# A nanobody against a bacterial FHA domain-containing protein

The surface this nanobody covers on its target, a bacterial FHA domain-containing protein, is mostly loops, with a few strand residues among them. It offers aromatic and aliphatic side chains, exposed backbone groups and a pair of aspartates. All structures here are predicted, and every effect on binding is computed from them rather than measured.

Target sequence: MIAFFTMGSGPAQSAPKPTPVTITATYDFSTFPDVIGTFTTSGALTISGDSTMHVDLNANGIRAHCVVTLIASDGTIIIHQECQFGSPTPEGRWEIVSGTGAYVNLKGNGSLLMPDDQEAMTGVIY

Starting nanobody: QVQLQESGGGLVQAGGSLRLSCAASGSIKFITMSGWYRQAPGKQREFVAISYSGYKNYAGSVKGRFTISRDNAKNTVYLQMNSLEPEDTAVYYCNVAKGFRFYWGQGTQVTVSA

Residues are numbered sequentially along each chain, not by an antibody scheme. Each candidate changes the binder and is compared with the incumbent, the best design so far.

## 1. Position 30

Changing phenylalanine 30 to glycine in CDR1 leaves computed binding about level. The ring only grazes target Phe29 and glycine makes no steady contact, so little seems to be lost. The starting design remains the incumbent.

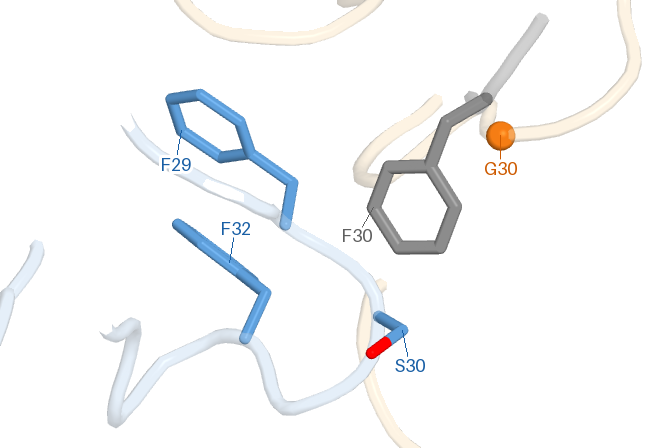
Phenylalanine 30 to glycine near target Phe29, Ser30 and Phe32, with the old side chain gray, the new one orange and target residues blue. The close-ups each come from a single predicted structure, whose polar contacts are dashed; a bond that most other predictions lack is treated as absent in the text.

## 2. Positions 53 and 103

With serine 53 to tyrosine and tyrosine 103 to lysine, computed binding goes down. In CDR2, Ser53 hydrogen-bonds to the backbone of target Phe32, while CDR3's Tyr103 just brushes target Asp116. The candidate has no reliable pose, leaving the cause open, and is dropped.

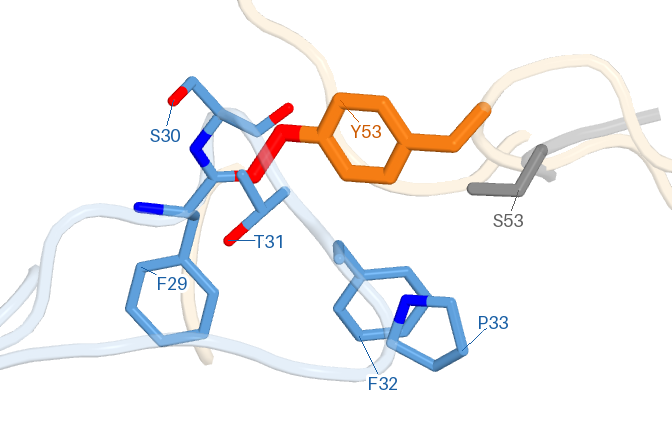
Serine 53 to tyrosine beside target Phe32 and Pro33.

## 3. Positions 30 and 52

Phenylalanine 30 to glycine with tyrosine 52 to aspartate sends computed binding down, and no convincing complex emerges. Since the glycine alone is neutral, suspicion falls on the aspartate, a short, charged replacement for a CDR2 ring that rests against hydrophobic target Phe32 and Leu57. Neither change is kept.

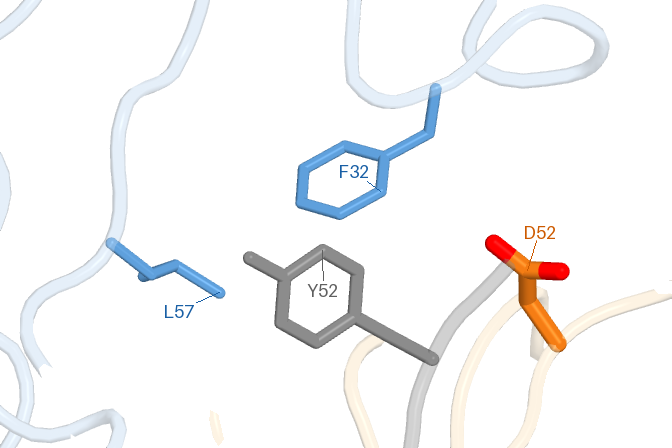
Tyrosine 52 to aspartate near target Phe32 and Leu57.

## 4. Position 99

Glycine 99 to leucine, in CDR3, lowers computed binding. The glycine lies at the fringe of target Phe29 and Asp116. Leucine cannot be placed with confidence, so the contacts do not explain the loss, and the incumbent stays.

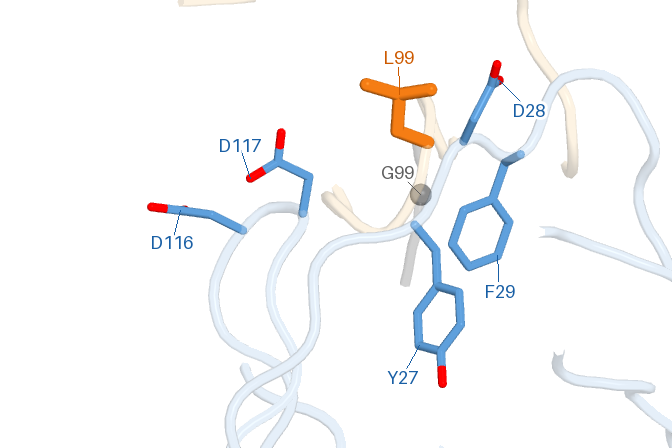
Glycine 99 to leucine near target Phe29, Asp116 and Asp117.

## 5. Positions 52 and 99

When tyrosine 52 to phenylalanine joins glycine 99 to leucine, computed binding goes down and the pose is uncertain. Phenylalanine retains the ring that meets target Phe32 and Leu57, but the leucine is unfavorable by itself, so little is learned about the missing hydroxyl. Both are discarded.

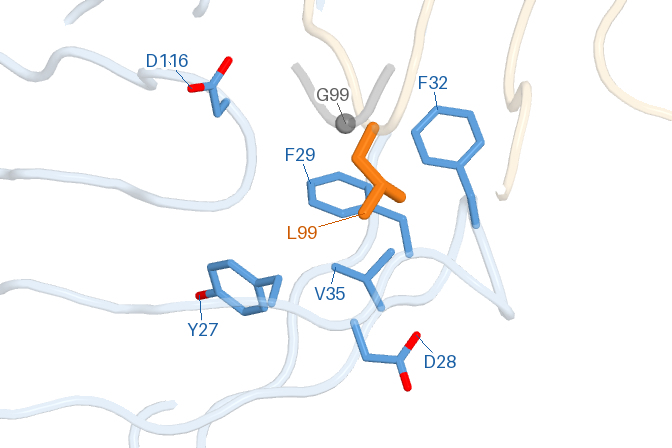
Glycine 99 to leucine, overlaid on the earlier pose, near target Phe29 and Asp116.

## 6. Positions 100 and 101

Phenylalanine 100 to glutamate with arginine 101 to histidine brings computed binding down, with no dependable pose. In CDR3, Phe100 nestles among target Tyr27, Phe29, Met53 and Met114 and forms a backbone hydrogen bond with target Asp116, which the binder's Arg101 also touches. An acid in that hydrophobic pocket and a lost cation beside the aspartate could both hurt. The incumbent holds.

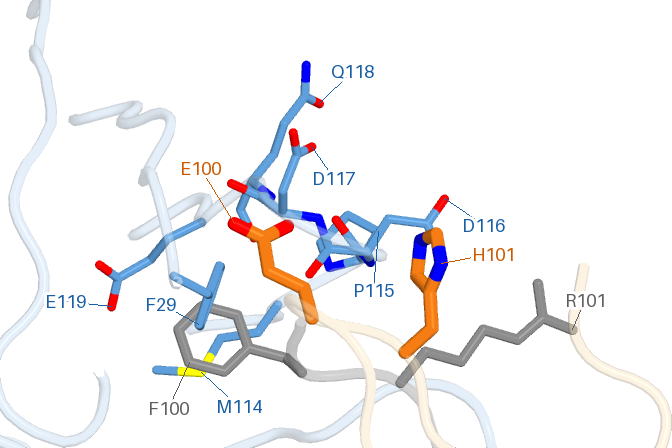
Phenylalanine 100 to glutamate and arginine 101 to histidine, overlaid on the earlier pose, by target Phe29, Met114 and Asp116.

## 7. Positions 30 and 100

For phenylalanine 30 to leucine plus phenylalanine 100 to glycine, computed binding goes down and the docking is unresolved. Binder position 30 has already tolerated losing its ring, so emptying the pocket around target Phe29 and Met114 is the likelier cause. The candidate is set aside.

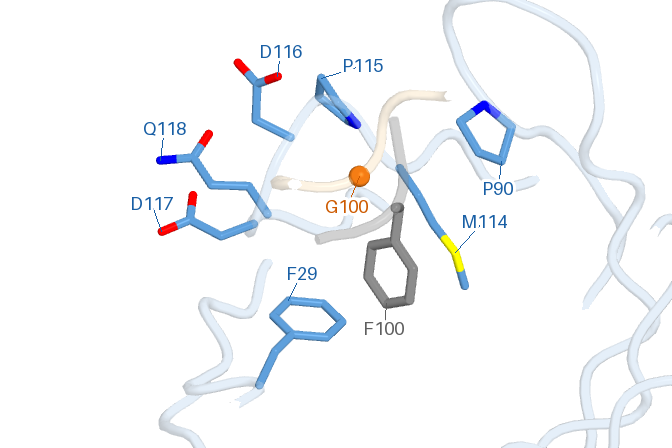
Phenylalanine 100 to glycine, overlaid on the earlier pose, near target Phe29, Met114 and Asp116.

## 8. Positions 53 and 57

Serine 53 to leucine and asparagine 57 to tyrosine together take computed binding down. The original CDR2 residues hydrogen-bond to the backbone of target Phe32 and Ala59, respectively. Those bonds may be missed, but without a trustworthy pose neither change can be singled out. Neither is retained.

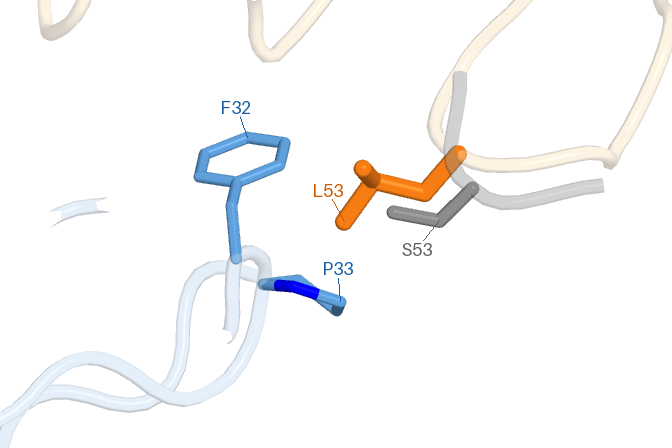
Serine 53 to leucine, overlaid on the earlier pose, beside target Phe32 and Pro33.

## 9. Positions 32 and 102

With threonine 32 to valine and phenylalanine 102 to leucine, computed binding goes up. In CDR1, valine keeps threonine's contacts with target Phe29 and Phe32 and adds Phe85. In CDR3, leucine still meets target Phe85 but also lies against Gly86, and its backbone hydrogen-bonds to target Gly86 and Ser87.

The binder's Met33 and Ala97 reach target Phe85 too, while framework Tyr37 loses its bond to target Asn60. A closer fit along the Phe85 loop may explain the gain, though the two changes cannot be credited separately. This candidate becomes the incumbent.

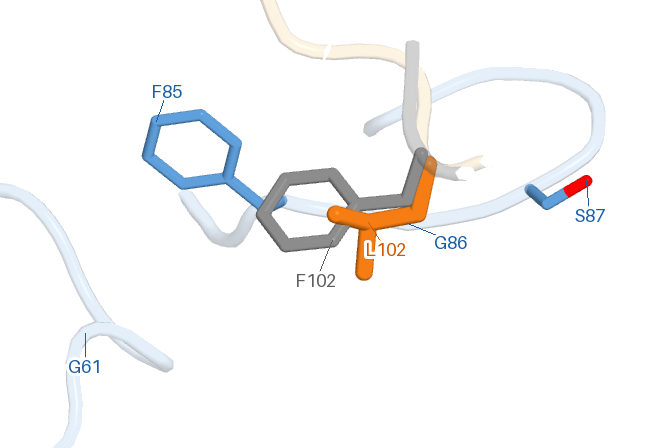
Phenylalanine 102 to leucine beside target Phe85, Gly86 and Ser87.

## 10. Positions 32 and 53

Valine 32 to tyrosine with serine 53 to aspartate leaves computed binding much the same. Tyrosine holds target Phe29 and Phe32 but gives up Phe85. Aspartate settles against target Pro33, which serine now only skims, and the binder's Tyr37 regains its bond. The trade appears even, and the incumbent stays.

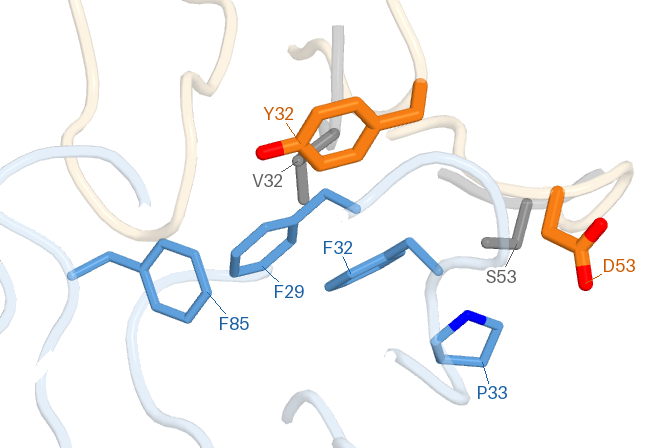
Valine 32 to tyrosine and serine 53 to aspartate near target Phe29, Phe32, Pro33 and Phe85.

## 11. Position 101

Changing arginine 101 to asparagine makes computed binding go down. Arginine touches target Pro88 and Asp116 and hydrogen-bonds to the Pro88 backbone. Asparagine bonds to Asp116 but loses Pro88, and the binder's Val32 and Ala97 leave target Phe85. Arginine's reach and charge probably matter more than the new bonds, and it is retained.

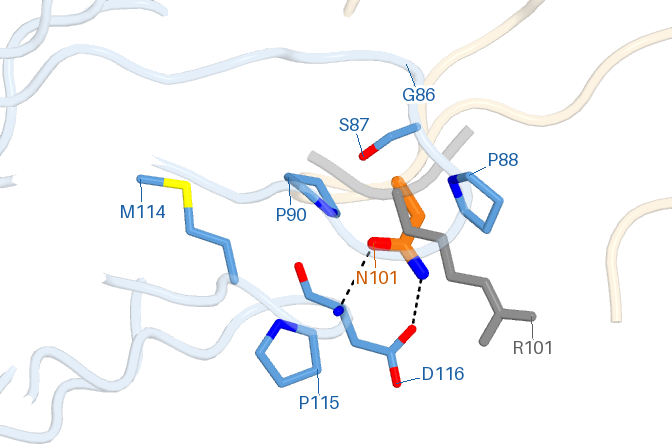
Arginine 101 to asparagine between target Pro88 and Asp116.

## 12. Positions 50 and 53

Isoleucine 50 to valine with serine 53 to arginine, both in CDR2, holds computed binding roughly steady. The shorter valine keeps target Asn60 but loses Gly61. Arginine lies against target Phe32 and hydrogen-bonds to the backbone of target Ser30, suggesting room for a long side chain here. Neither is carried forward.

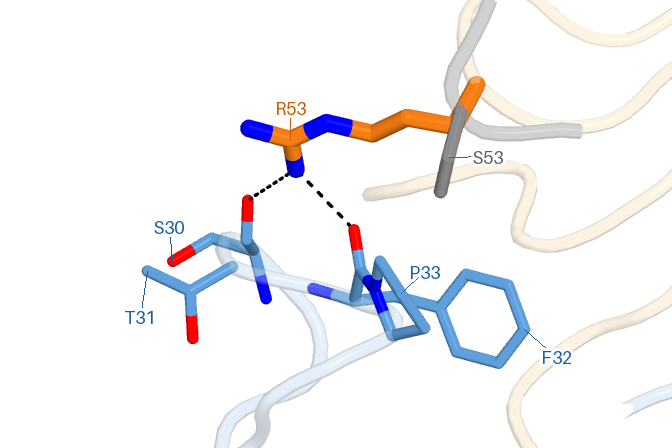
Serine 53 to arginine near target Ser30, Phe32 and Pro33.

## 13. Positions 32 and 52

Valine 32 to tyrosine and tyrosine 52 to methionine produce no clear shift in computed binding. The new tyrosine again misses target Phe85. Methionine covers target Phe32 and Leu57 as the ring does, so hydrophobic bulk may suffice at binder position 52. The incumbent is unchanged.

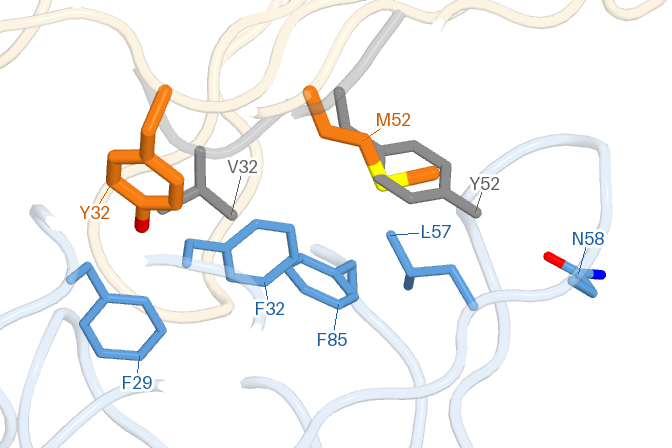
Valine 32 to tyrosine and tyrosine 52 to methionine near target Phe29, Phe32 and Leu57.

## 14. Positions 30 and 97

Phenylalanine 30 to leucine with alanine 97 to arginine sends computed binding up. Leucine largely withdraws from target Phe29 and Ser30. In CDR3, arginine keeps alanine's contact with target Phe85 and adds a hydrogen bond to its backbone.

The binder's Tyr37 and Phe100 recover their bonds to target Asn60 and Asp116, although its Val32 and Met33 leave target Phe85. Arginine is a plausible source of the gain but is not tested alone. Both changes enter the incumbent.

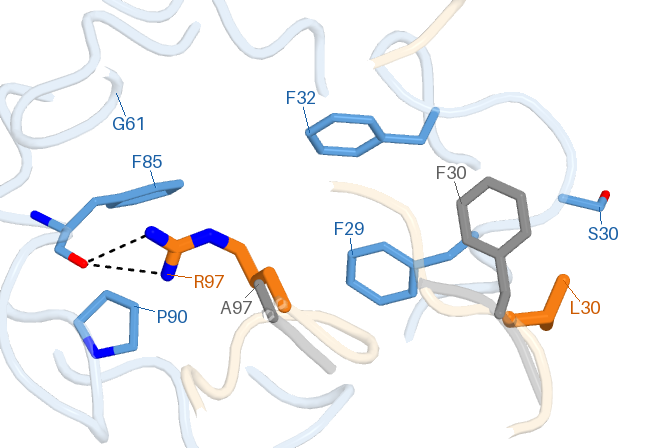
Alanine 97 to arginine and phenylalanine 30 to leucine near target Phe85, Phe29 and Ser30.

## 15. Positions 32 and 102

With valine 32 to leucine and leucine 102 to methionine, computed binding goes down. Leu32 loses target Phe32 and hardly reaches Phe29. Met102 moves to target Ile62 and Phe85, abandoning Gly86, Ser87 and a backbone bond with Pro88. The binder's Arg101 also loses a salt bridge to target Asp116. Either change could be spoiling the fit, and both are dropped.

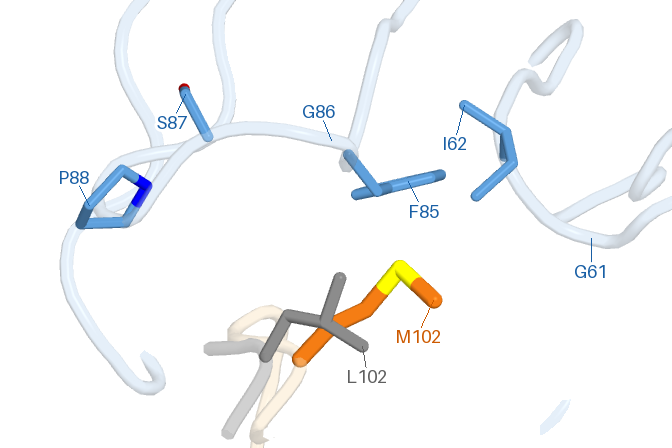
Leucine 102 to methionine near target Ile62, Phe85, Gly86 and Pro88.

## 16. Position 99

Glycine 99 to tyrosine makes computed binding go up. Where glycine scarcely meets the target, tyrosine lies against Phe29, Asp116 and Asp117, a gain that apparently outweighs losing the binder's Arg101 salt bridge. A flat ring with a polar tip may suit this mixed aromatic and acidic patch better than leucine, though leucine was tried in a different background. The change is kept.

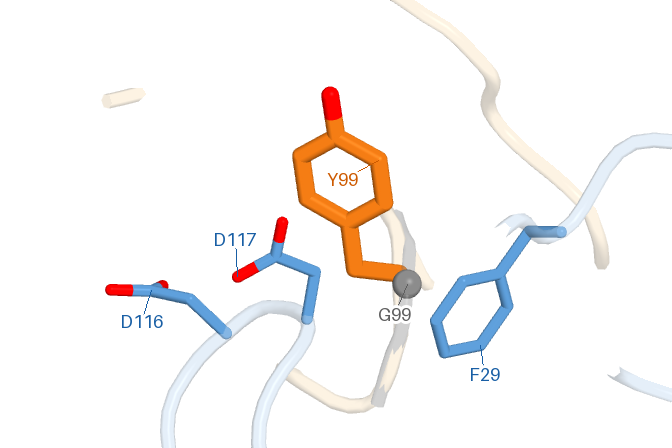
Glycine 99 to tyrosine beside target Phe29, Asp116 and Asp117.

## What the predictions favor

Candidate 16 is the best overall, with a confidently modelled interface and computed binding far above the start. It carries Leu30, Val32, Arg97, Tyr99 and Leu102.

Final nanobody: QVQLQESGGGLVQAGGSLRLSCAASGSIKLIVMSGWYRQAPGKQREFVAISYSGYKNYAGSVKGRFTISRDNAKNTVYLQMNSLEPEDTAVYYCNVRKYFRLYWGQGTQVTVSA

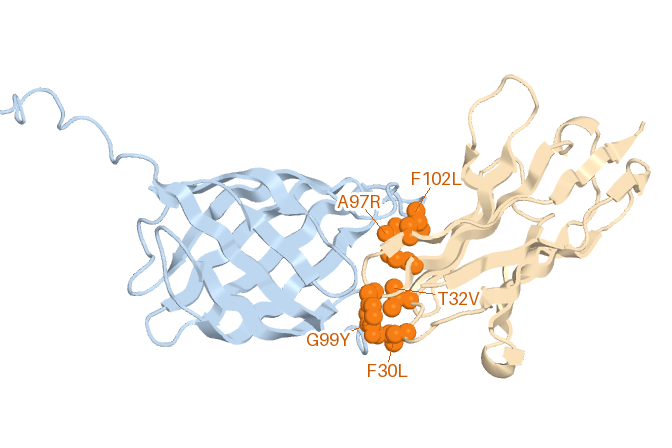
The final complex, with the target pale blue, the binder pale orange and side chains that differ from the start as orange spheres.

The predictions favor an interface centered on CDR3. The binder's Phe100 fills the pocket lined by target Tyr27, Phe29, Met53, Phe85, Pro90 and Met114, with Tyr99 alongside over the aspartates. Arg97 and Leu102, each gained as part of a pair, hydrogen-bond to the backbone of the target's Phe85 loop.

Hydrophobic side chains at binder positions 32, 33 and 52 cover target Phe29, Phe32 and Leu57, while the binder's polar Tyr37, Ser53 and Asn57 bond to target backbone. Binder positions 30 and 53 tolerate some variety.

On the binder, the predictions argue against leucine at 99 and asparagine at 101. From paired changes, they also caution against aspartate at 52, glutamate or glycine at 100, and Leu32 combined with Met102.